Interviewer: The target is N-(5'-phosphoribosyl)anthranilate isomerase from Listeria welshimeri serovar 6b: MIVKICGLKKAVDVQAAVENGADMIGFVFAKSKRQVTIEQAHELAKNIPTNIKKVGVFVNPTEEELTAAIKGVPLDIVQLHGQEPTSQAERTDAEVIKAFPVKEGKLPDNISDYKNAYILLDAPAEEYEGGSGKTFDWDKINSDVLLKNKLIIAGGLNAENVQEAIHRFEPYGVDISSGVETNGEKDPEKIEIFIKTAKGVE

The starting minibinder is: NREAERELRKLMDDQLKYLRKEKKESSDMAEDSQQLYLSSLADGFLQEMKEKYGKKLSNFDEIKDKYEKKFDEIVKSQ

In silico complex, binder last:
């Protein structure tokens, strides 16, 4: 199982993700409590071995912002979390994750327009609860072989629900940010537990 | 242009109300997910306003910077 740990700002938290086998580490350049500069991300990235992908998270970036971050961190992957057009995803000189919020069990109609990107679905915890086949859109996404091999599930994941979510949705990967925090700060122990739980799924 | 500035400020005020409403209605989202979601709404709106008013108003950047700070407060607040 591919595991992404997102929103990292401190070397101790990056080290916890690396040591416990994260596959992707995310730096947020968009406005949020987790925002870092290119210089901050560059310093943190020095401690990330090359087999772990460095992901930059953006909301509606300019081409100049993307180019600077890809080169300066450096980034392996760009995550587009706003209303970015398909043409920007296609022009990006890195692998692309296109993120979509899931509200009220509904998926956006334009997911298939992002043909060469990984698709991240940012959903609340209720969407990962089992038993009901939450919406037909989830089932349709999982039955589509191309999307199944590109799907990253995110948002409301934690150590308590991630194994069931993996069994149900069979995603390419899982992503977590606030679910590994204590009192608004990343928690190295929760990072460890989440990675081990997600990768221990049979 | 006074009329264009008045129109822009009204749209900016309406966006503040919309963001507050969306923040309340998206409280079931994880904190980081909510912040990225609200940030995407604010940035998408500001891009649209720049396209419509950026060349019409010499003070567009001043107005944008003022409202962008207000949007950021909504996005980051508890």
């Amino acid at each position: 199982m591919i595991v992404k740990i997102c929103g990292l700002k401190k070397a101790v938290d990056v080290q916890a993700a690396v040591e416990n086998g994260a596959d992707m580490i995310g730096f947020v350049f968009a406005k949020s409590k987790r925002q870092v500069t290119i210089e901050q991300a560059h310093e943190l990235a020095k401690n990330i071995p090359t087999n772990i992908k460095k992901v930059g998270v953006f909301v509606n970036p300019t081409e100049e912002e993307l180019t600077a971050a890809i080169k300066g961190v450096p980034l392996d992957i760009v995550q587009l979390h706003g209303q970015e057009p398909t043409s920007q995803a296609e022009r990006t000189d890195a692998e692309v994750i296109k993120a979509f919020p899931v509200k009220e069990g509904k998926l956006p109609d334009n997911i298939s327009d992002y043909k060469n990107a990984y698709i991240l679905l940012d959903a609340p915890a209720e969407e990962y609860e089992g038993g009901s086949g939450k919406t037909f859109d989830w089932d349709k996404i999982n039955s589509d072989v191309l999307l199944k091999n590109k799907l990253i599930i995110a948002g409301g994941l934690n150590a308590e629900n991630v194994q069931e979510a993996i069994h149900r949705f069979e995603p390419y990967g899982v992503d977590i940010s606030s679910g590994v925090e204590t009192n608004g700060e990343k928690d190295p122990e929760k990072i460890e537990i989440f990675i081990k739980t997600a990768k221990g799924v049979e | 242009n006074r009329e264009a500035e008045r129109e822009l400020r009204k749209l900016m005020d309406d966006q503040l109300k919309y963001l507050r409403k969306e923040k309340k209605e998206s409280s079931d989202m994880a904190e980081d997910s909510q912040q990225l979601y609200l940030s995407s709404l604010a940035d998408g709106f500001l891009q649209e306003m720049k396209e419509k008013y950026g060349k019409k108003l010499s003070n567009f950047d001043e107005i944008k910077d003022k409202y962008e700070k207000k949007f950021d407060e909504i996005v980051k607040s508890q």

Designer: Every structure and change in binding here is predicted, not measured.

Interviewer: Round one is Asp28→Asn/Gln47→Ile. The binder's loop residue Asp28 sits near the target's Glu126, while Gln47, on helix 2, makes no steady contact. Is affinity predicted to rise or fall?

Designer: It is predicted to rise, and this becomes the baseline. Asn28 hydrogen-bonds to Glu126, and Ile47 rests against target Asn60. Relieving repulsion between two acids and adding packing could each contribute.

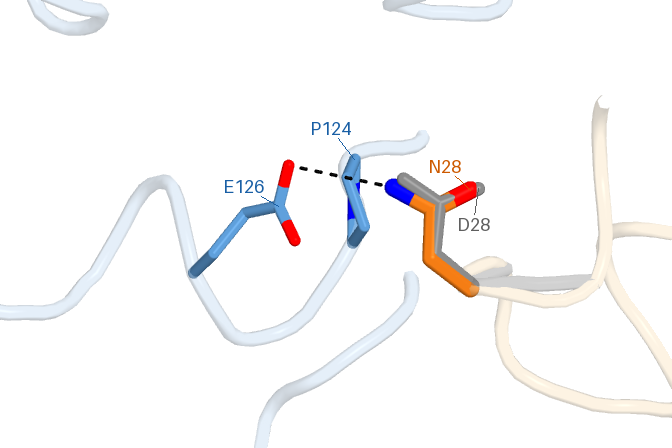
Asp28→Asn by target Pro124 and Glu126, with the old side chain gray, the new orange and target residues blue. Throughout, dashed lines are the polar contacts of just the one model drawn; only those that persist from model to model count as bonds in the text.

Interviewer: Next is Asp32→Trp/Ser40→Thr, on helix 2. Asp32 hydrogen-bonds to target Ser177 and Ser178 and pairs with Lys186; Ser40 bonds to target Gln83. Is binding preserved?

Designer: No, predicted binding drops sharply. No reliable bound structure emerges, so I can only suspect that tryptophan is too bulky for that polar site. Threonine may also hurt.

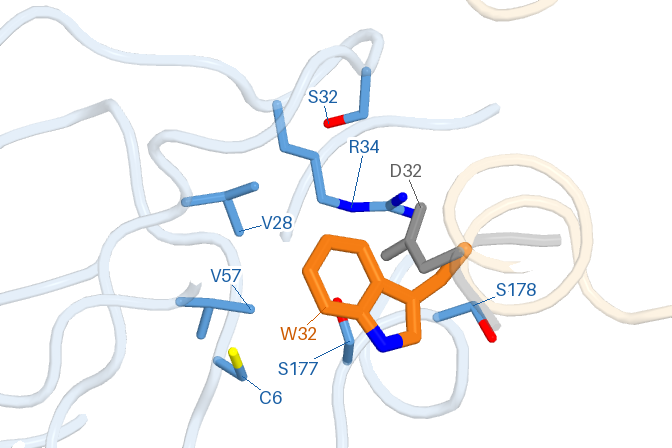
Asp32→Trp among target residues including Arg34, Ser177 and Ser178.

Interviewer: The binder's loop residue Ala30 grazes target Gly155, Gly156 and Ser178. Would Ala30→Ser compromise the hold?

Designer: Yes, severely, the prediction says. The binder cannot be placed with confidence; perhaps the added hydroxyl is buried without a partner.

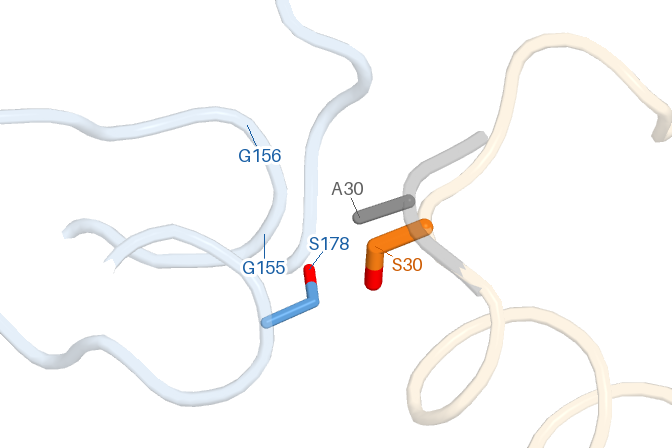
Ala30→Ser by target Gly155, Gly156 and Ser178.

Interviewer: On helix 2, Tyr37 lies against target Pro101 and Lys103, and Ser40 bonds to target Gln83. Does Tyr37→Gln/Ser40→Asn gain or lose affinity?

Designer: It loses predicted affinity. Asn40 reaches target Val59, Asn60 and Gly82, but Gln37 finds no lasting partner, and binder Glu22 loses its salt bridge to Lys103. Losing the aromatic packing may outweigh the new contacts.

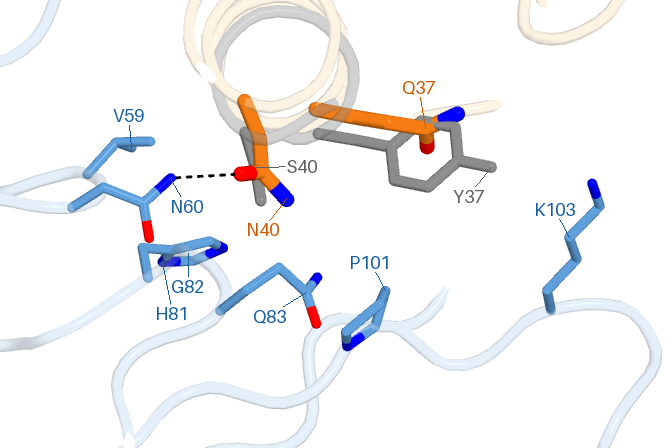
Tyr37→Gln/Ser40→Asn with target residues including Asn60, Gln83, Pro101 and Lys103.

Interviewer: Arg6, on binder helix 1, has no steady contact, and Asn28 bonds to target Glu126. Does Arg6→Lys/Asn28→Lys preserve binding?

Designer: No, computed binding is reduced. Lys6 stays unengaged, while Lys28 forms a salt bridge with Glu126. That looks favorable, so the contacts don't explain the loss.

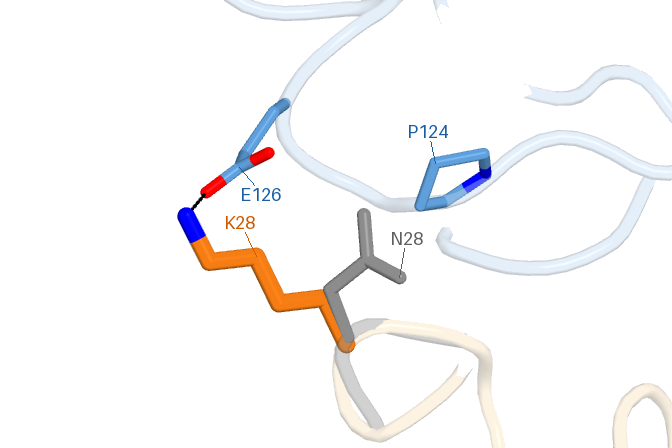
Asn28→Lys by target Pro124 and Glu126.

Interviewer: On helix 2, Glu31 pairs with target Lys33 near Glu181, and Gln35 bonds to that lysine's backbone. Would Glu31→Asp/Gln35→Tyr loosen the hold?

Designer: Yes, that is the prediction. Asp31 switches to target Arg34, and Tyr35 leans on target Lys31 and Ser32. Both links to Lys33 go, as do binder Asp32's bonds to target Ser178 and Lys186, which may be the cost.

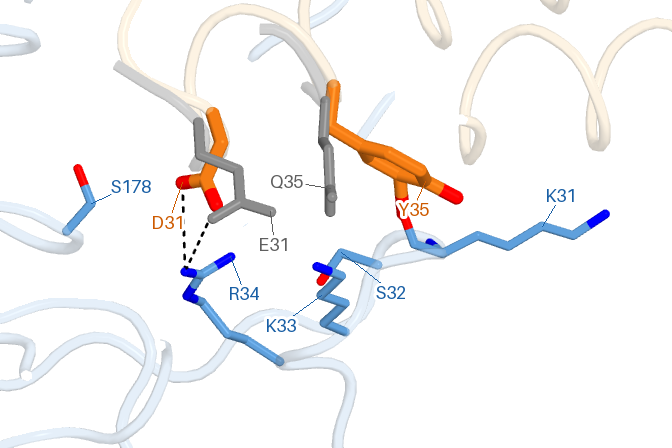
Glu31→Asp/Gln35→Tyr by target Lys31 through Arg34 and Ser178.

Interviewer: Lys76, on helix 3, touches target Lys31 and Ser32. Does Lys76→Leu raise or lower affinity?

Designer: It raises predicted affinity and joins the baseline. Leu76 keeps the Ser32 contact, and removing a positive charge beside a lysine-rich target loop plausibly helps.

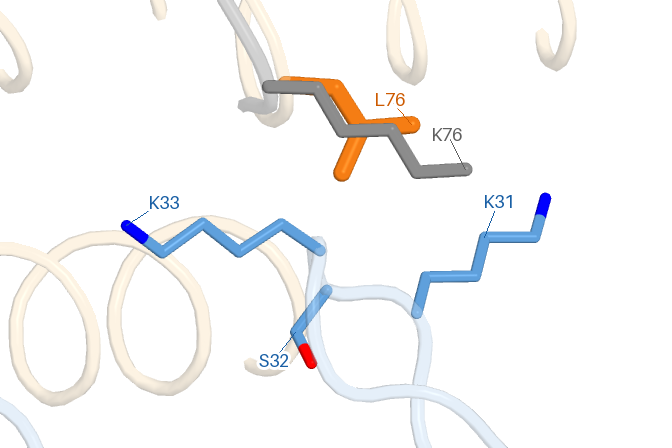
Lys76→Leu by target Lys31, Ser32 and Lys33.

Interviewer: Binder Asn28 bonds to target Glu126, and Asp32 to target Ser177 and Lys186. Is binding maintained with Asn28→Lys/Asp32→Gly?

Designer: No, it is expected to weaken. Lys28 again pairs with Glu126, while Gly32 merely brushes target Ser178. Glycine gives up the polar anchor and tends to destabilize helices, though either edit could be responsible.

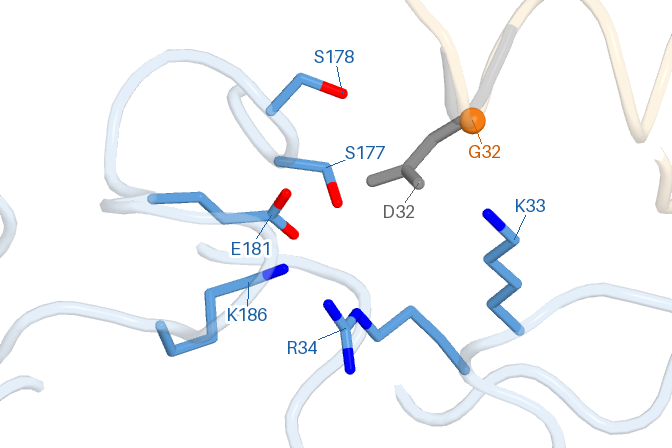
Asp32→Gly with target residues including Ser177, Ser178 and Lys186.

Interviewer: Ser33, on helix 2, hydrogen-bonds to target Asp122. Would Ser33→Asn compromise the grip?

Designer: Yes, the predicted loss is large. Asn33 keeps that bond and adds another to the backbone of target Gly155, so the contacts offer no explanation. Possibly only a small side chain fits without strain.

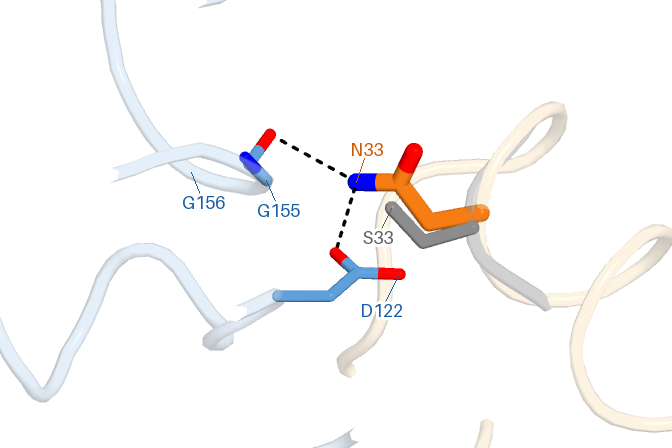
Ser33→Asn by target Asp122, Gly155 and Gly156.

Interviewer: Binder Ala30 lightly touches target Gly155 and Ser178. Does Ala30→Leu gain or lose affinity?

Designer: It loses a great deal of predicted affinity. Leu30 presses on Gly155, while binder Asp32 and Tyr37 lose packing against target Ser177 and Pro101, respectively. The extra bulk may wedge the surfaces apart.

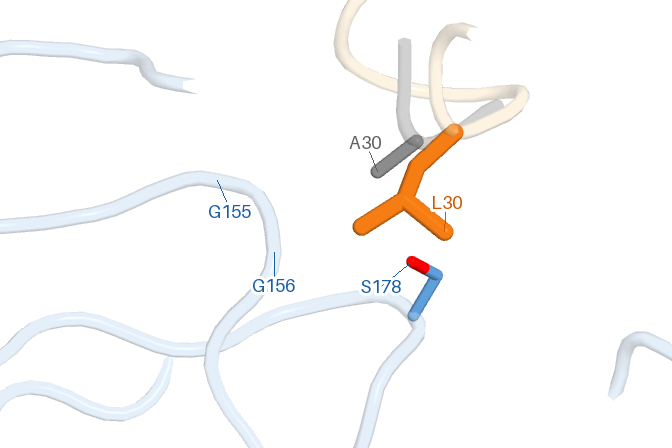
Ala30→Leu by target Gly155, Gly156 and Ser178.

Interviewer: Leu41, on helix 2, skims target Gln83, and Leu76 rests on target Ser32. Is binding preserved with Leu41→Ile/Leu76→Tyr?

Designer: No, modelled binding declines. Ile41 remains marginal, and Tyr76 bonds to the backbone of target Lys31. Binder Asp32 loses its salt bridge to target Lys186, suggesting that the edits shift the binder unfavorably.

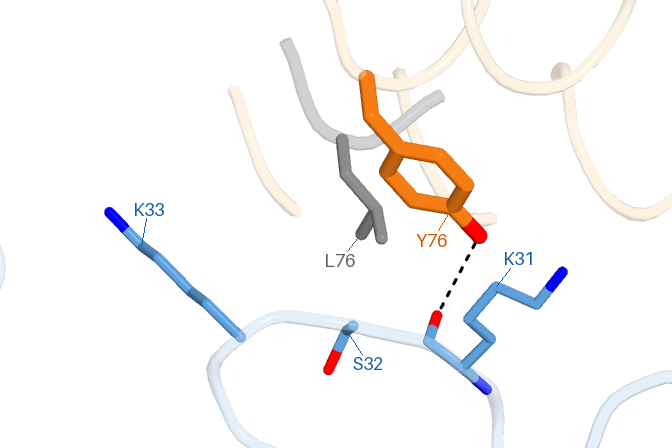
Leu76→Tyr by target Lys31, Ser32 and Lys33.

Interviewer: Ser39, on helix 2, hardly reaches the target's Ala30, Lys31 and Val59. Would Ser39→Tyr weaken the hold?

Designer: Unlikely; the predicted hold stays about the same, so the baseline stands. Tyr39 packs against those residues, but accommodating its large ring may cancel the benefit.

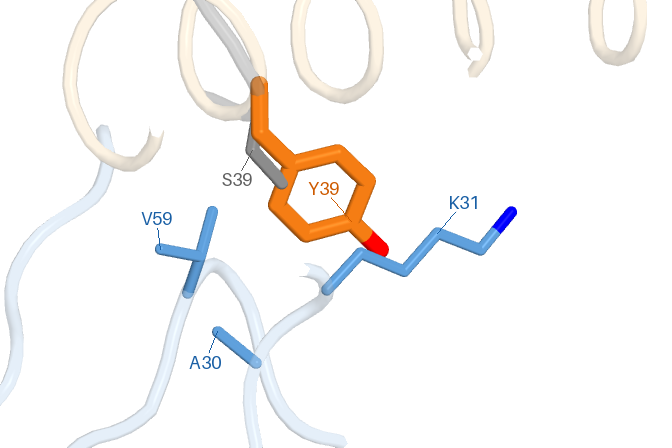
Ser39→Tyr by target Ala30, Lys31 and Val59.

Interviewer: Ser39→Leu/Asp43→Thr changes that serine and an aspartate one turn along, which grazes target Val59 and Asn60. Does affinity rise or fall?

Designer: Predicted affinity rises greatly, making this the baseline. Leu39 settles against target Ala30, Lys31 and Val59, while Thr43 and the backbone of binder Ser40 hydrogen-bond to Asn60. Leucine may fit this nonpolar patch better than tyrosine, but its effect cannot be separated from threonine's.

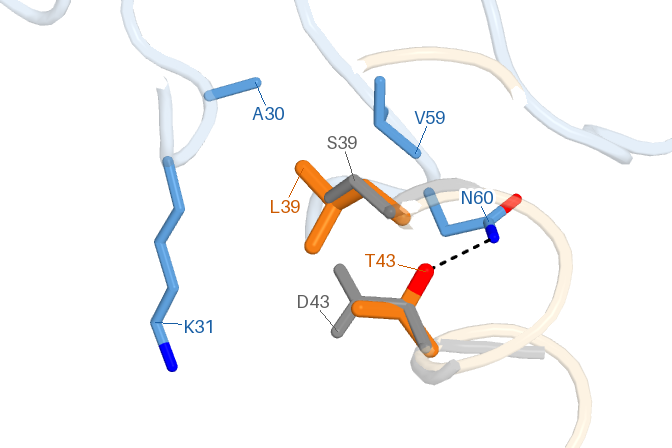
Ser39→Leu/Asp43→Thr by target Ala30, Lys31, Val59 and Asn60.

Interviewer: Binder Glu31 still pairs with target Lys33, close to the like-charged Glu181. Does Glu31→Trp preserve binding?

Designer: Yes, predicted binding is essentially preserved, and the baseline keeps Glu31. Trp31 lies against target Lys33, Arg34, Ser178 and Glu181, hydrogen-bonding to the last. These contacts and reduced repulsion may offset the lost salt bridge.

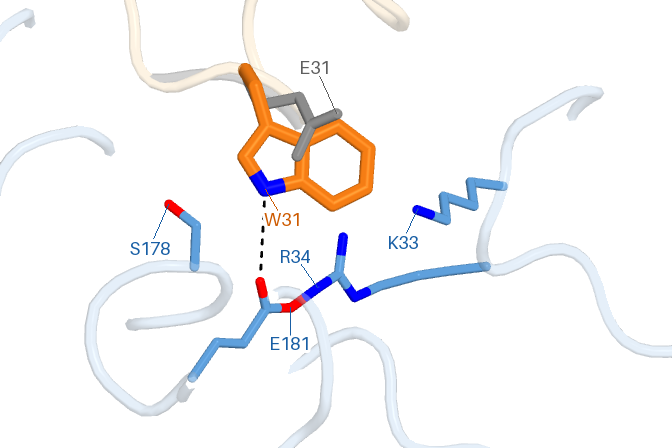
Glu31→Trp by target Lys33, Arg34, Ser178 and Glu181.

Interviewer: Glu22, on helix 1, pairs with target Lys103, and Ile47 touches target Asn60. Would Glu22→Asp/Ile47→Thr compromise the hold?

Designer: Yes, it is predicted to loosen. Neither replacement keeps a steady contact, probably because these smaller side chains fall short of their partners.

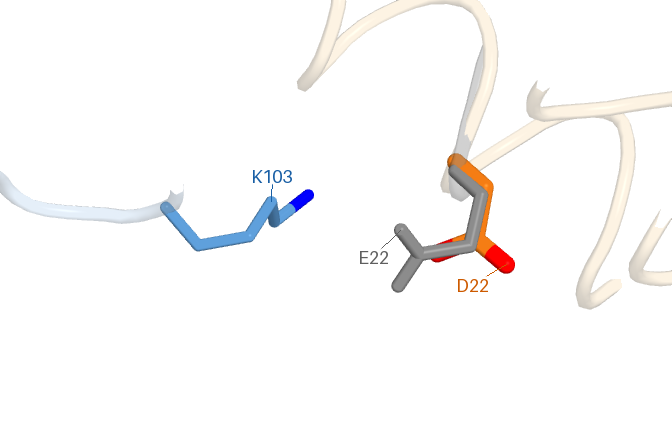
Glu22→Asp by target Lys103.

Interviewer: Binder Arg6 has no steady partner, and binder Ala30 brushes target Gly155 and Ser178. Does Arg6→Lys/Ala30→Pro gain or lose affinity?

Designer: Neither, by prediction, so the baseline stays. Lys6 remains unengaged, and Pro30 sits against Gly155. Proline is compact and nonpolar, which may be why it is tolerated where serine and leucine are not.

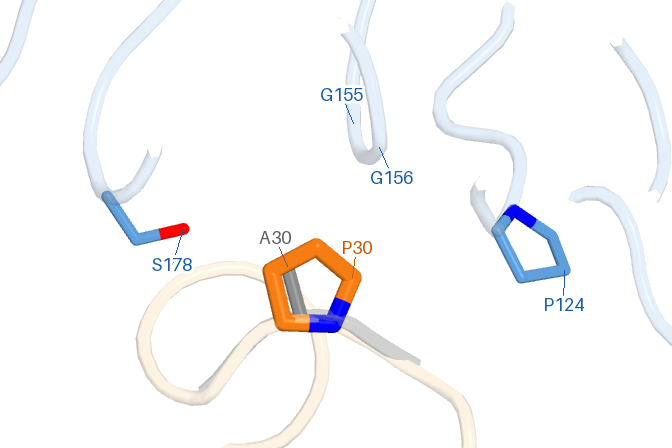
Ala30→Pro by target Pro124, Gly155, Gly156 and Ser178.

Interviewer: Which design ranks best overall?

Designer: The one carrying Asp28→Asn/Ser39→Leu/Asp43→Thr/Gln47→Ile/Lys76→Leu. Its interface is confidently modelled, and it is predicted to bind far better than the start: NREAERELRKLMDDQLKYLRKEKKESSNMAEDSQQLYLLSLATGFLIEMKEKYGKKLSNFDEIKDKYEKKFDEIVLSQ

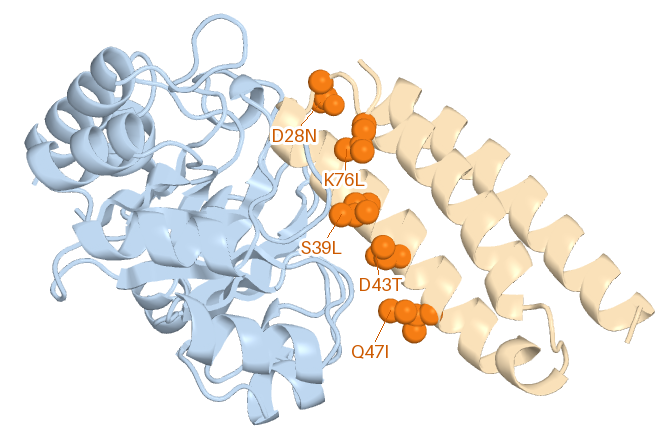
The final complex, with the target pale blue, the binder pale orange and side chains that differ from the start as orange spheres.

Interviewer: What does this target want from a binder?

Designer: The predictions favor an interface carried by helix 2. Near its start, they favor short polar side chains: Asp32 against target Ser177, and Ser33 against target Asp122. Further along, they favor aromatic Tyr37 on target Pro101 and Lys103, Leu36 and Leu39 around target Val59, and uncharged Thr43 and Ile47 beside target Asn60. Several of these preferences rest on paired edits, and Leu36 on its contacts alone.

Around that helix, they favor the reach of Glu22 toward target Lys103, neutral Asn28 beside target Glu126, and nonpolar Leu76 on target Ser32. Binder position 30 does best compact and nonpolar, whereas 31 has room for tryptophan. The predictions argue against enlarging Ser33, giving up Asp32, or putting serine or leucine at 30, and extra contacts do not always raise predicted affinity.